Designing a nanobody against Immunity protein 50

This site on Immunity protein 50 poses a mixed chemical problem. A tryptophan sits among acidic side chains, with a tyrosine and valine patch and several basic residues nearby. A binder has to cover the greasy parts while finding partners for the polar groups it takes out of water.

Target: MTWTDLVVNADLQSQYDEVPDLTGVRLRSVHLDGWDSTVTLRLDLPRFPDHWQGGPGDTMQCHIQFYVVQEFLLEGWQPPVTADVALRALPQNRLAVDVTGPGVTVSFTSHASLKVGRISVFTRDADGNDSGRHHFSRPLETKLYPTVPPTYVNTFYERV

Starting nanobody: EVQVVESGGGLVQPGGSLRLSCAASGFIFSPESNTVAWYRQAPGNQHERVAIIYPFDITDYPDSVKGRFTISRDNAKNTGYLQMNSLKSEDTAVYYCARRQRSFENDNAPIYWGQGTQVTVSS

The structures and binding effects here are all computed rather than measured, so they could be mistaken. Numbering runs sequentially along each chain, with no antibody scheme. Target residues are labelled as such, and all others belong to the binder. Each mutant is built on, and compared with, the best design so far, called the working design.

Mutant 1. F56W changes CDR2, while S103Y and I111Y change CDR3. F56 rests against target V8 and K115, the S103 backbone hydrogen-bonds to target T155, and I111 touches target W35. Basically, the trio pushes predicted binding downward. No reliable pose emerges. All three side chains grow, so crowding is plausible, but no single change can be blamed. The start remains the working design.

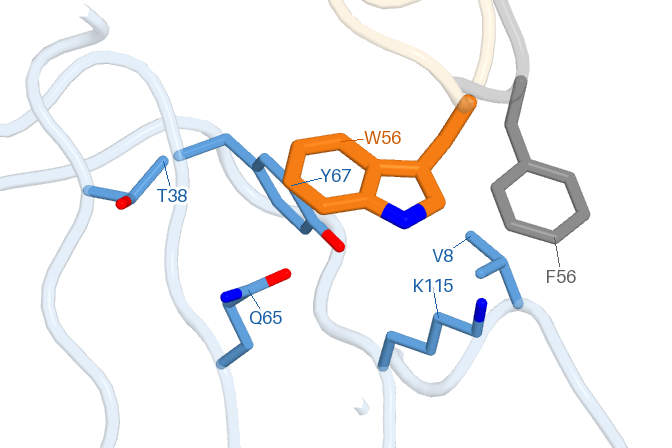
F56W overlaid on the earlier pose near target V8, Y67 and K115, with the old side chain gray, the new one orange and target residues blue. These views use one predicted model apiece and draw its polar contacts as dashes; the discussion ignores those that don't recur across predictions.

Mutant 2. Y54E replaces a CDR2 tyrosine that hydrogen-bonds to the target D36 backbone and lies against target D36, T38, Y67 and V68. Carrying Y54E, the binder forms a weaker predicted interaction than the working design does. Its placement is uncertain, but trading a ring for a carboxylate beside an aspartate probably costs packing and adds repulsion. Y54 stays.

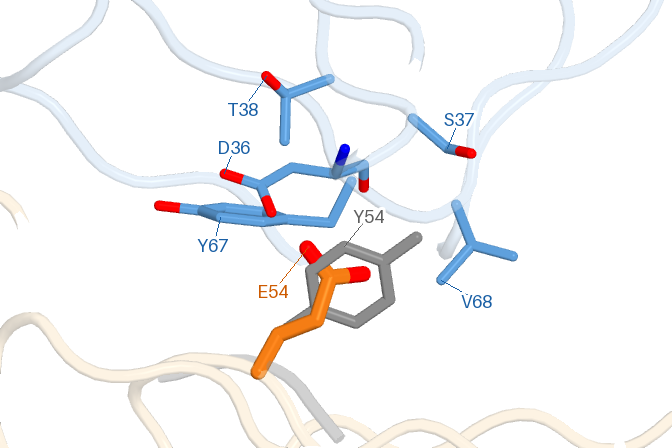
Y54E beside target D36, Y67 and V68.

Mutant 3. The changes are I28T in CDR1, D60Y in CDR2 and R102K in CDR3. I28 has no lasting target contact, D60 touches target V68, and R102 pairs with target E158 while sitting close to the positive target R159. With these in place, the target is predicted to be engaged better than by the working design. Y60 keeps the valine contact and hydrogen-bonds to target Q70, K102 forms salt bridges with target D33 and D36, and T28 stays off the interface. Better charge pairing is a likely contributor, though it is not isolated. All three carry forward.

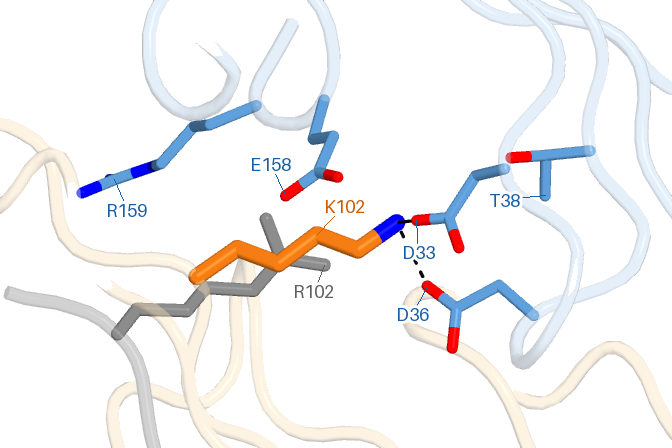
R102K among target D33, D36, E158 and R159.

Mutant 4. I58S in CDR2 joins R100W and I111W in CDR3. I58 contacts target Y67 and H111, R100 bridges target D33 and E158, and both R100 and I111 lean on target W35. For predicted binding, the set is strongly detrimental and is dropped. There is no dependable pose, but losing two salt bridges while crowding two indoles around the target's own could explain it.

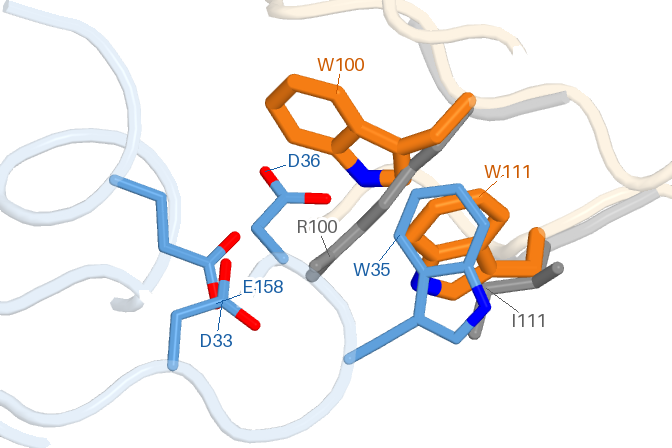
R100W and I111W overlaid on the earlier pose near target D33, W35 and E158.

Mutant 5. R100H alone alters the arginine that links target D33, E158 and W35. On a quick pass, the prediction is that it hurts binding. H100 still touches target W35, but both salt bridges vanish. Histidine is shorter and mostly neutral, which suggests that this position needs reach and charge as well as packing. R100 is retained.

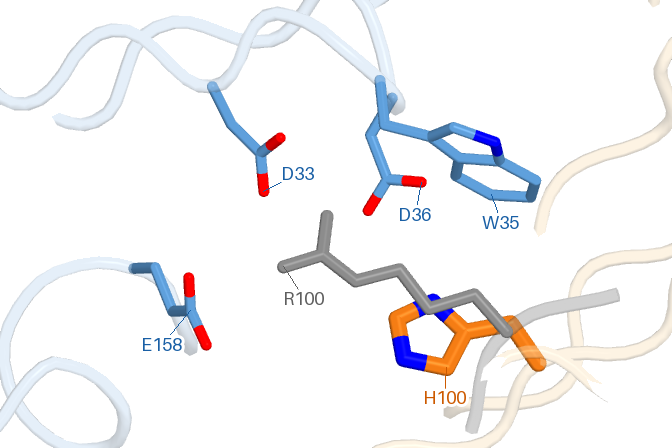
R100H with target D33, W35 and E158.

Mutant 6. I58R puts a long cation where isoleucine meets target Y67 and H111. Applied to this binder, it yields a tighter predicted complex, and the pose shifts. R58 touches target V68 and hydrogen-bonds to the backbone of target Q92 and N93, despite the nearby positive target R94. E32 gains packing against target Y67 and a salt bridge to target K115, while Y39, R49 and Y54 lose hydrogen bonds. The benefit may therefore come from the new seating as a whole. R58 enters the working design.

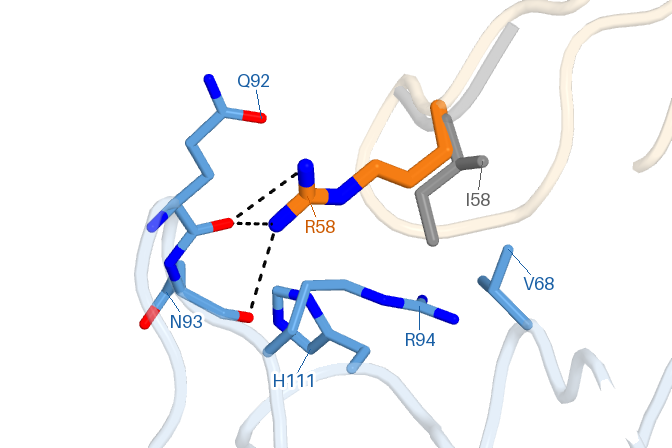
I58R near target V68, Q92, N93 and R94, with the old binder overlaid on the new pose.

Mutant 7. T35I in CDR1 comes with R58I and, in CDR3, F104L. T35 touches target W35 and hydrogen-bonds to target D36, R58 holds the backbone of target Q92 and N93, and F104 meets target L144. Basically, these push modelled binding down. I35 packs without the hydrogen bond, I58 contacts target Y67, H111 and S113, and L104 meets target E141. The pose shifts, restoring the older hydrogen bonds but costing E32 its contacts, which may be a poor trade. None is kept.

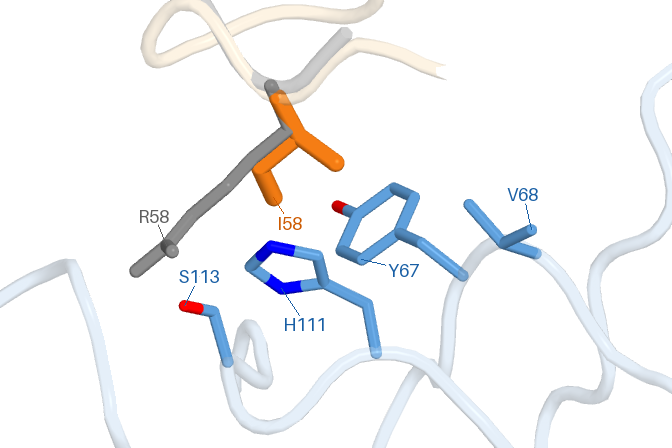
R58I near target Y67, H111 and S113, with the old binder overlaid on the new pose.

Mutant 8. D107L replaces a CDR3 aspartate that touches target V153 and hydrogen-bonds with target N154 and T155. Carrying it, the binder is expected to hold the target more weakly than the working design. L107 only grazes target Y152, V153 and N154. Leucine's side chain cannot accept hydrogen bonds, and a regained bond from the S103 backbone to target T155 apparently does not compensate. D107 stays.

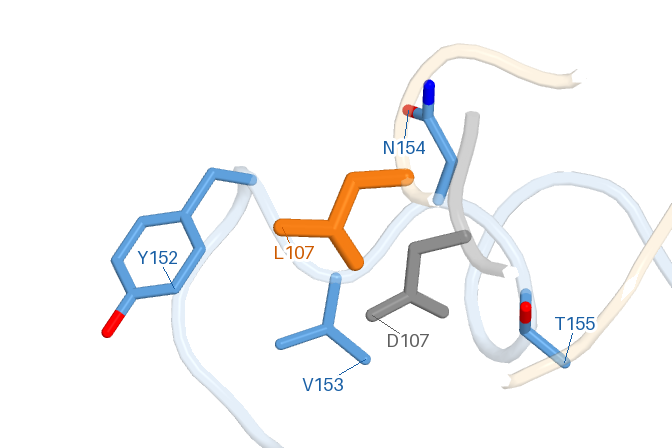
D107L beside target Y152, V153, N154 and T155.

Mutant 9. Y54N, R58Y and R100M come together. In the working design, Y54 lies against target D36, S37 and V68, R58 reaches target Q92 and N93, and R100 pairs with target D33 and E158. With these changes in place, predicted engagement is far worse, so they are discarded. No pose is trustworthy. Methionine cannot form the arginine's salt bridges, though the other two changes may also matter.

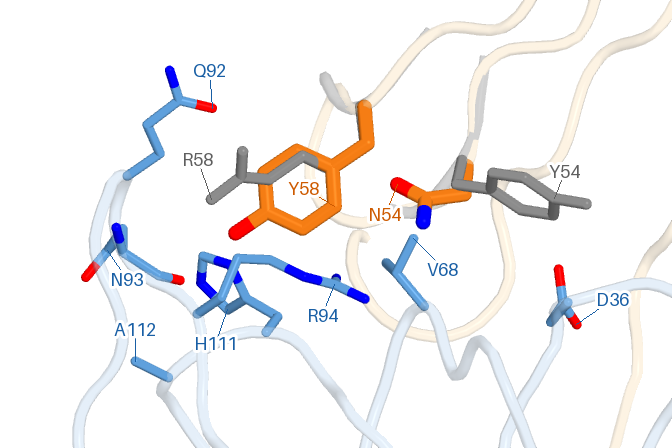
R58Y and Y54N overlaid on the earlier pose near target D36, V68, Q92 and N93.

Mutant 10. N34R, F56Y and A98S alter CDR1, CDR2 and CDR3 respectively. N34 brushes target D36, F56 now sits against target Y67 and H111, and A98 touches target W35. For modelled binding, the combination is highly detrimental and is left behind. The binder cannot be placed with confidence, and the contacts do not reveal which change is responsible.

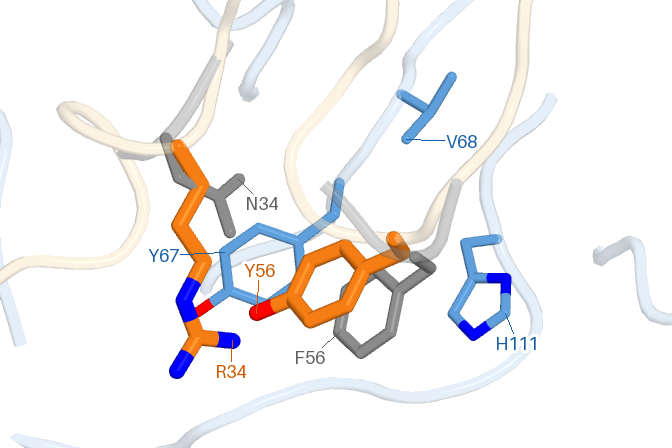
F56Y and N34R overlaid on the earlier pose near target Y67, V68 and H111.

Mutant 11. The changes are T35I, Y54L and Y60D. T35 hydrogen-bonds to target D36, Y54 covers target D36, S37 and V68, and Y60 bonds to target Q70. A quick look at the prediction says they hurt binding badly. No clear pose results, so it is only an inference that removing two rings and the threonine hydroxyl strips away too much contact. The working design stands.

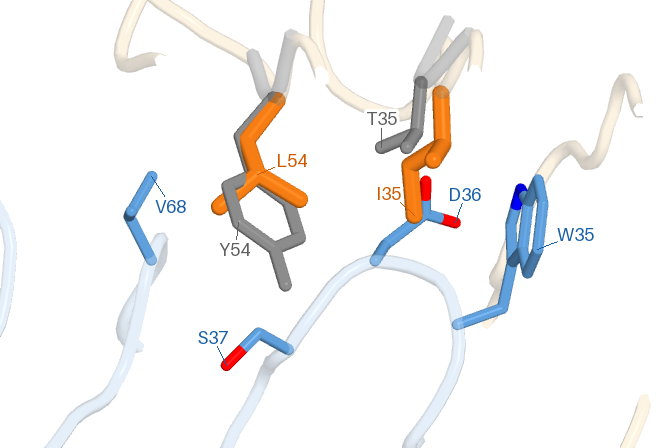
Y54L and T35I overlaid on the earlier pose near target W35, D36, S37 and V68.

Mutant 12. S33I in CDR1, Y60N and D107L each replace a hydrogen-bonding residue. S33 bonds to target D36, Y60 to target Q70, and D107 to target N154 and T155. Applied together, they yield a much looser predicted binder. I33 touches target K115, N60 has no stable partner, and L107 keeps a backbone bond to target N154 but none to target T155. The lost polar contacts probably outweigh new ones made by P55, F56 and R58. Nothing carries forward.

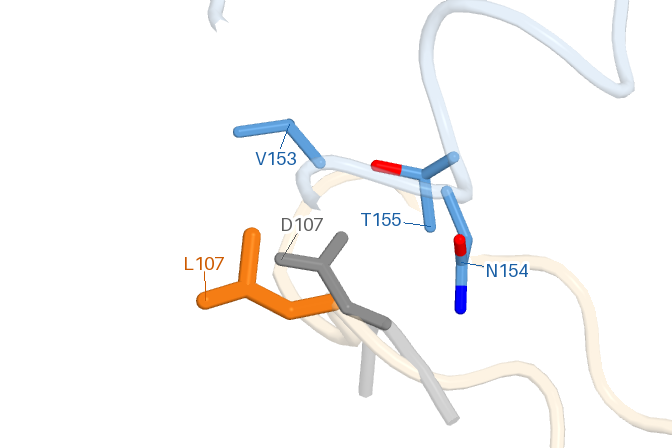
D107L against target V153, N154 and T155.

Mutant 13. Y54L, R58I and D107F change the residues facing target D36, Q92 and T155 respectively. Basically, predicted binding moves downward. In a shifted pose, L54 and I58 both reach target Y67, while F107 lies against target H31, T155 and F156. The hydrogen bonds from position 107 to target T155 disappear, as do E32's packing and the bond from S33 to target D36. The added greasy contact seems not to repay those losses, and the set is dropped.

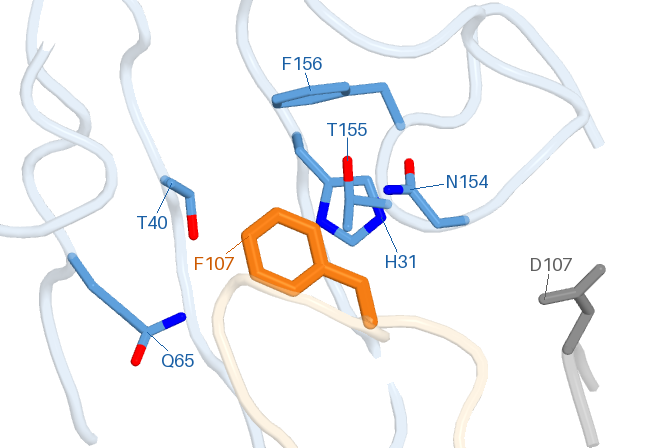
D107F near target H31, N154, T155 and F156, with the old binder overlaid on the new pose.

Mutant 14. S33R and R58I are combined with K102S. S33 bonds to target D36, R58 bonds to target Q92 and N93, and K102 now bridges target D33, D36 and E158. Carrying these, the binder makes a weaker computed interaction than the working design. R33 lands near the like-charged target R159, and S102 hydrogen-bonds to that arginine in place of the salt bridges. I58 returns to target Y67 and H111 as the pose shifts and E32 disengages. Any of these could contribute, and none is kept.

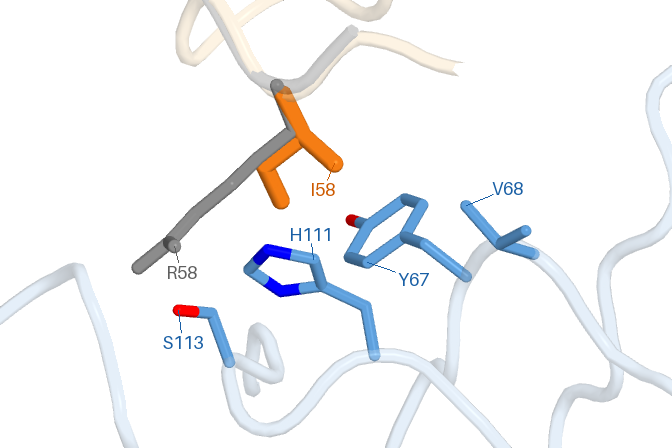
R58I with target Y67, V68 and H111, the old binder overlaid on the new pose.

Mutant 15. R100Y puts an aromatic ring where arginine touches target W35 and pairs with target D33 and E158. With it in place, the target is engaged far worse in the prediction, and no convincing pose remains. As with histidine, a ring appears to be no substitute for a flexible cation beside these acids. R100 stays.

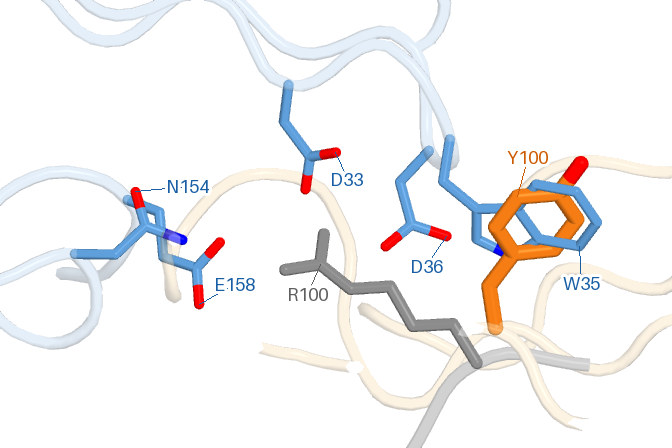
R100Y overlaid on the earlier pose near target D33, W35 and E158.

Mutant 16. Y54E joins the CDR3 changes N106D and I111M. Y54 contacts target D36, S37 and V68, N106 skims target T155 and R159, and I111 rests on target W35. For expected binding, the set is severely detrimental and is not adopted. The pose is unresolved. Y54E is a suspect because it is unfavorable alone in mutant 2, although on a different background.

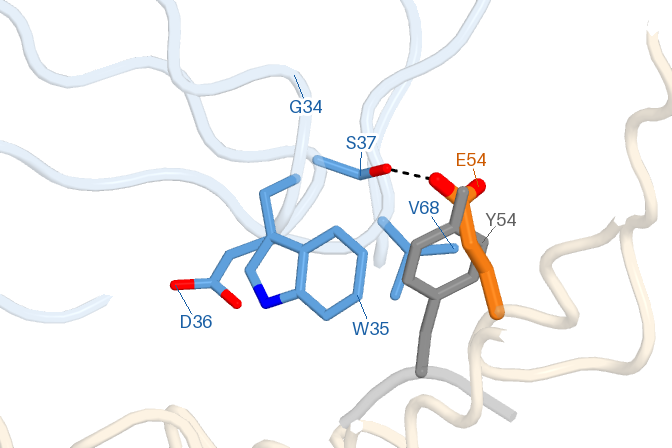
Y54E near target W35, D36, S37 and V68.

Mutant 17. A37I in CDR1 accompanies F56N and K102Q. A37 touches target W35, F56 meets target Y67 and H111, and K102 pairs with three target acids. The quick read is that predicted binding suffers greatly. Without a credible pose, crowding at the tryptophan, lost aromatic packing and lost charge all remain possible causes. The working design is unchanged.

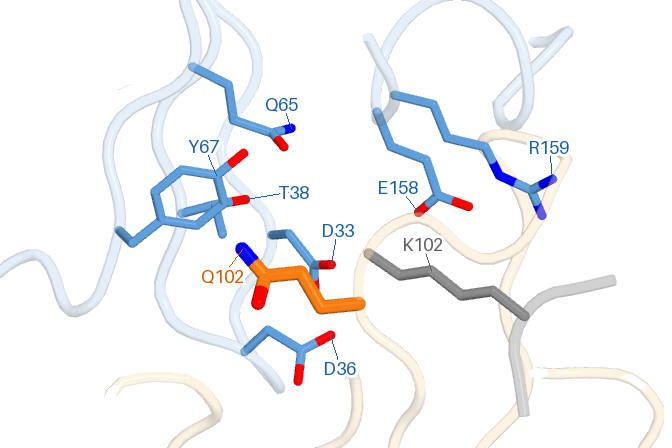
K102Q overlaid on the earlier pose near target D33, D36 and E158.

Mutant 18. E32Y in CDR1 comes with R58I and Y60L. E32 touches target Y67 and pairs with target K115, R58 bonds to target Q92 and N93, and Y60 bonds to target Q70. Applied to this binder, they yield tighter predicted binding. Y32 spreads across target V8, Y67 and K115, I58 and P55 touch target V68, and L60 makes no persistent contact. The tyrosine's broad packing may support the pose without R58, though no mutant isolates it. All three carry forward.

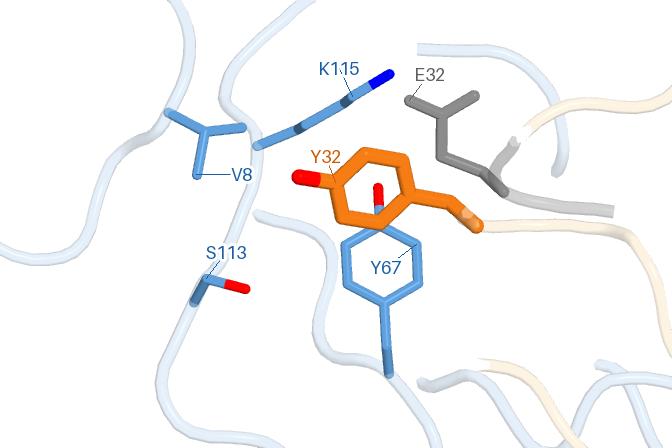
E32Y among target V8, Y67, S113 and K115.

Mutant 18 is the best design overall. It differs from the start by I28T, E32Y, D60L and R102K and is predicted to bind far better, with moderate confidence in the modelled interface.

Final nanobody: EVQVVESGGGLVQPGGSLRLSCAASGFTFSPYSNTVAWYRQAPGNQHERVAIIYPFDITLYPDSVKGRFTISRDNAKNTGYLQMNSLKSEDTAVYYCARRQKSFENDNAPIYWGQGTQVTVSS

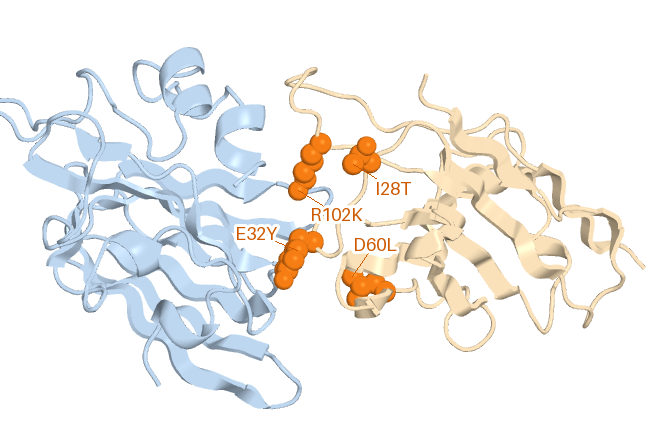
The final complex, with the target pale blue, the binder pale orange and side chains that differ from the start as orange spheres.

So what does this target want? The predictions favor long, positive side chains facing target D33, D36 and E158. The clearest case is arginine at 100, while lysine at 102 is supported only by combined changes. Around target W35, the favored design keeps the compact or aliphatic T35, A37 and I111, with S33 and T35 offering hydrogen bonds to target D36. Aspartate at 107 suits the polar groups of target N154 and T155.

On the patch around target Y67, V68 and H111, the predictions favor tyrosine at 54 and, on less direct evidence, tyrosine at 32 and phenylalanine at 56. Position 58 seems to depend on context, with arginine favored alongside E32 and isoleucine workable alongside Y32. Positions 28 and 60 need not touch the target at all. The predictions argue against an acid at 54, a neutral ring at 100, a greasy side chain at 107 and, more tentatively, extra bulk around target W35.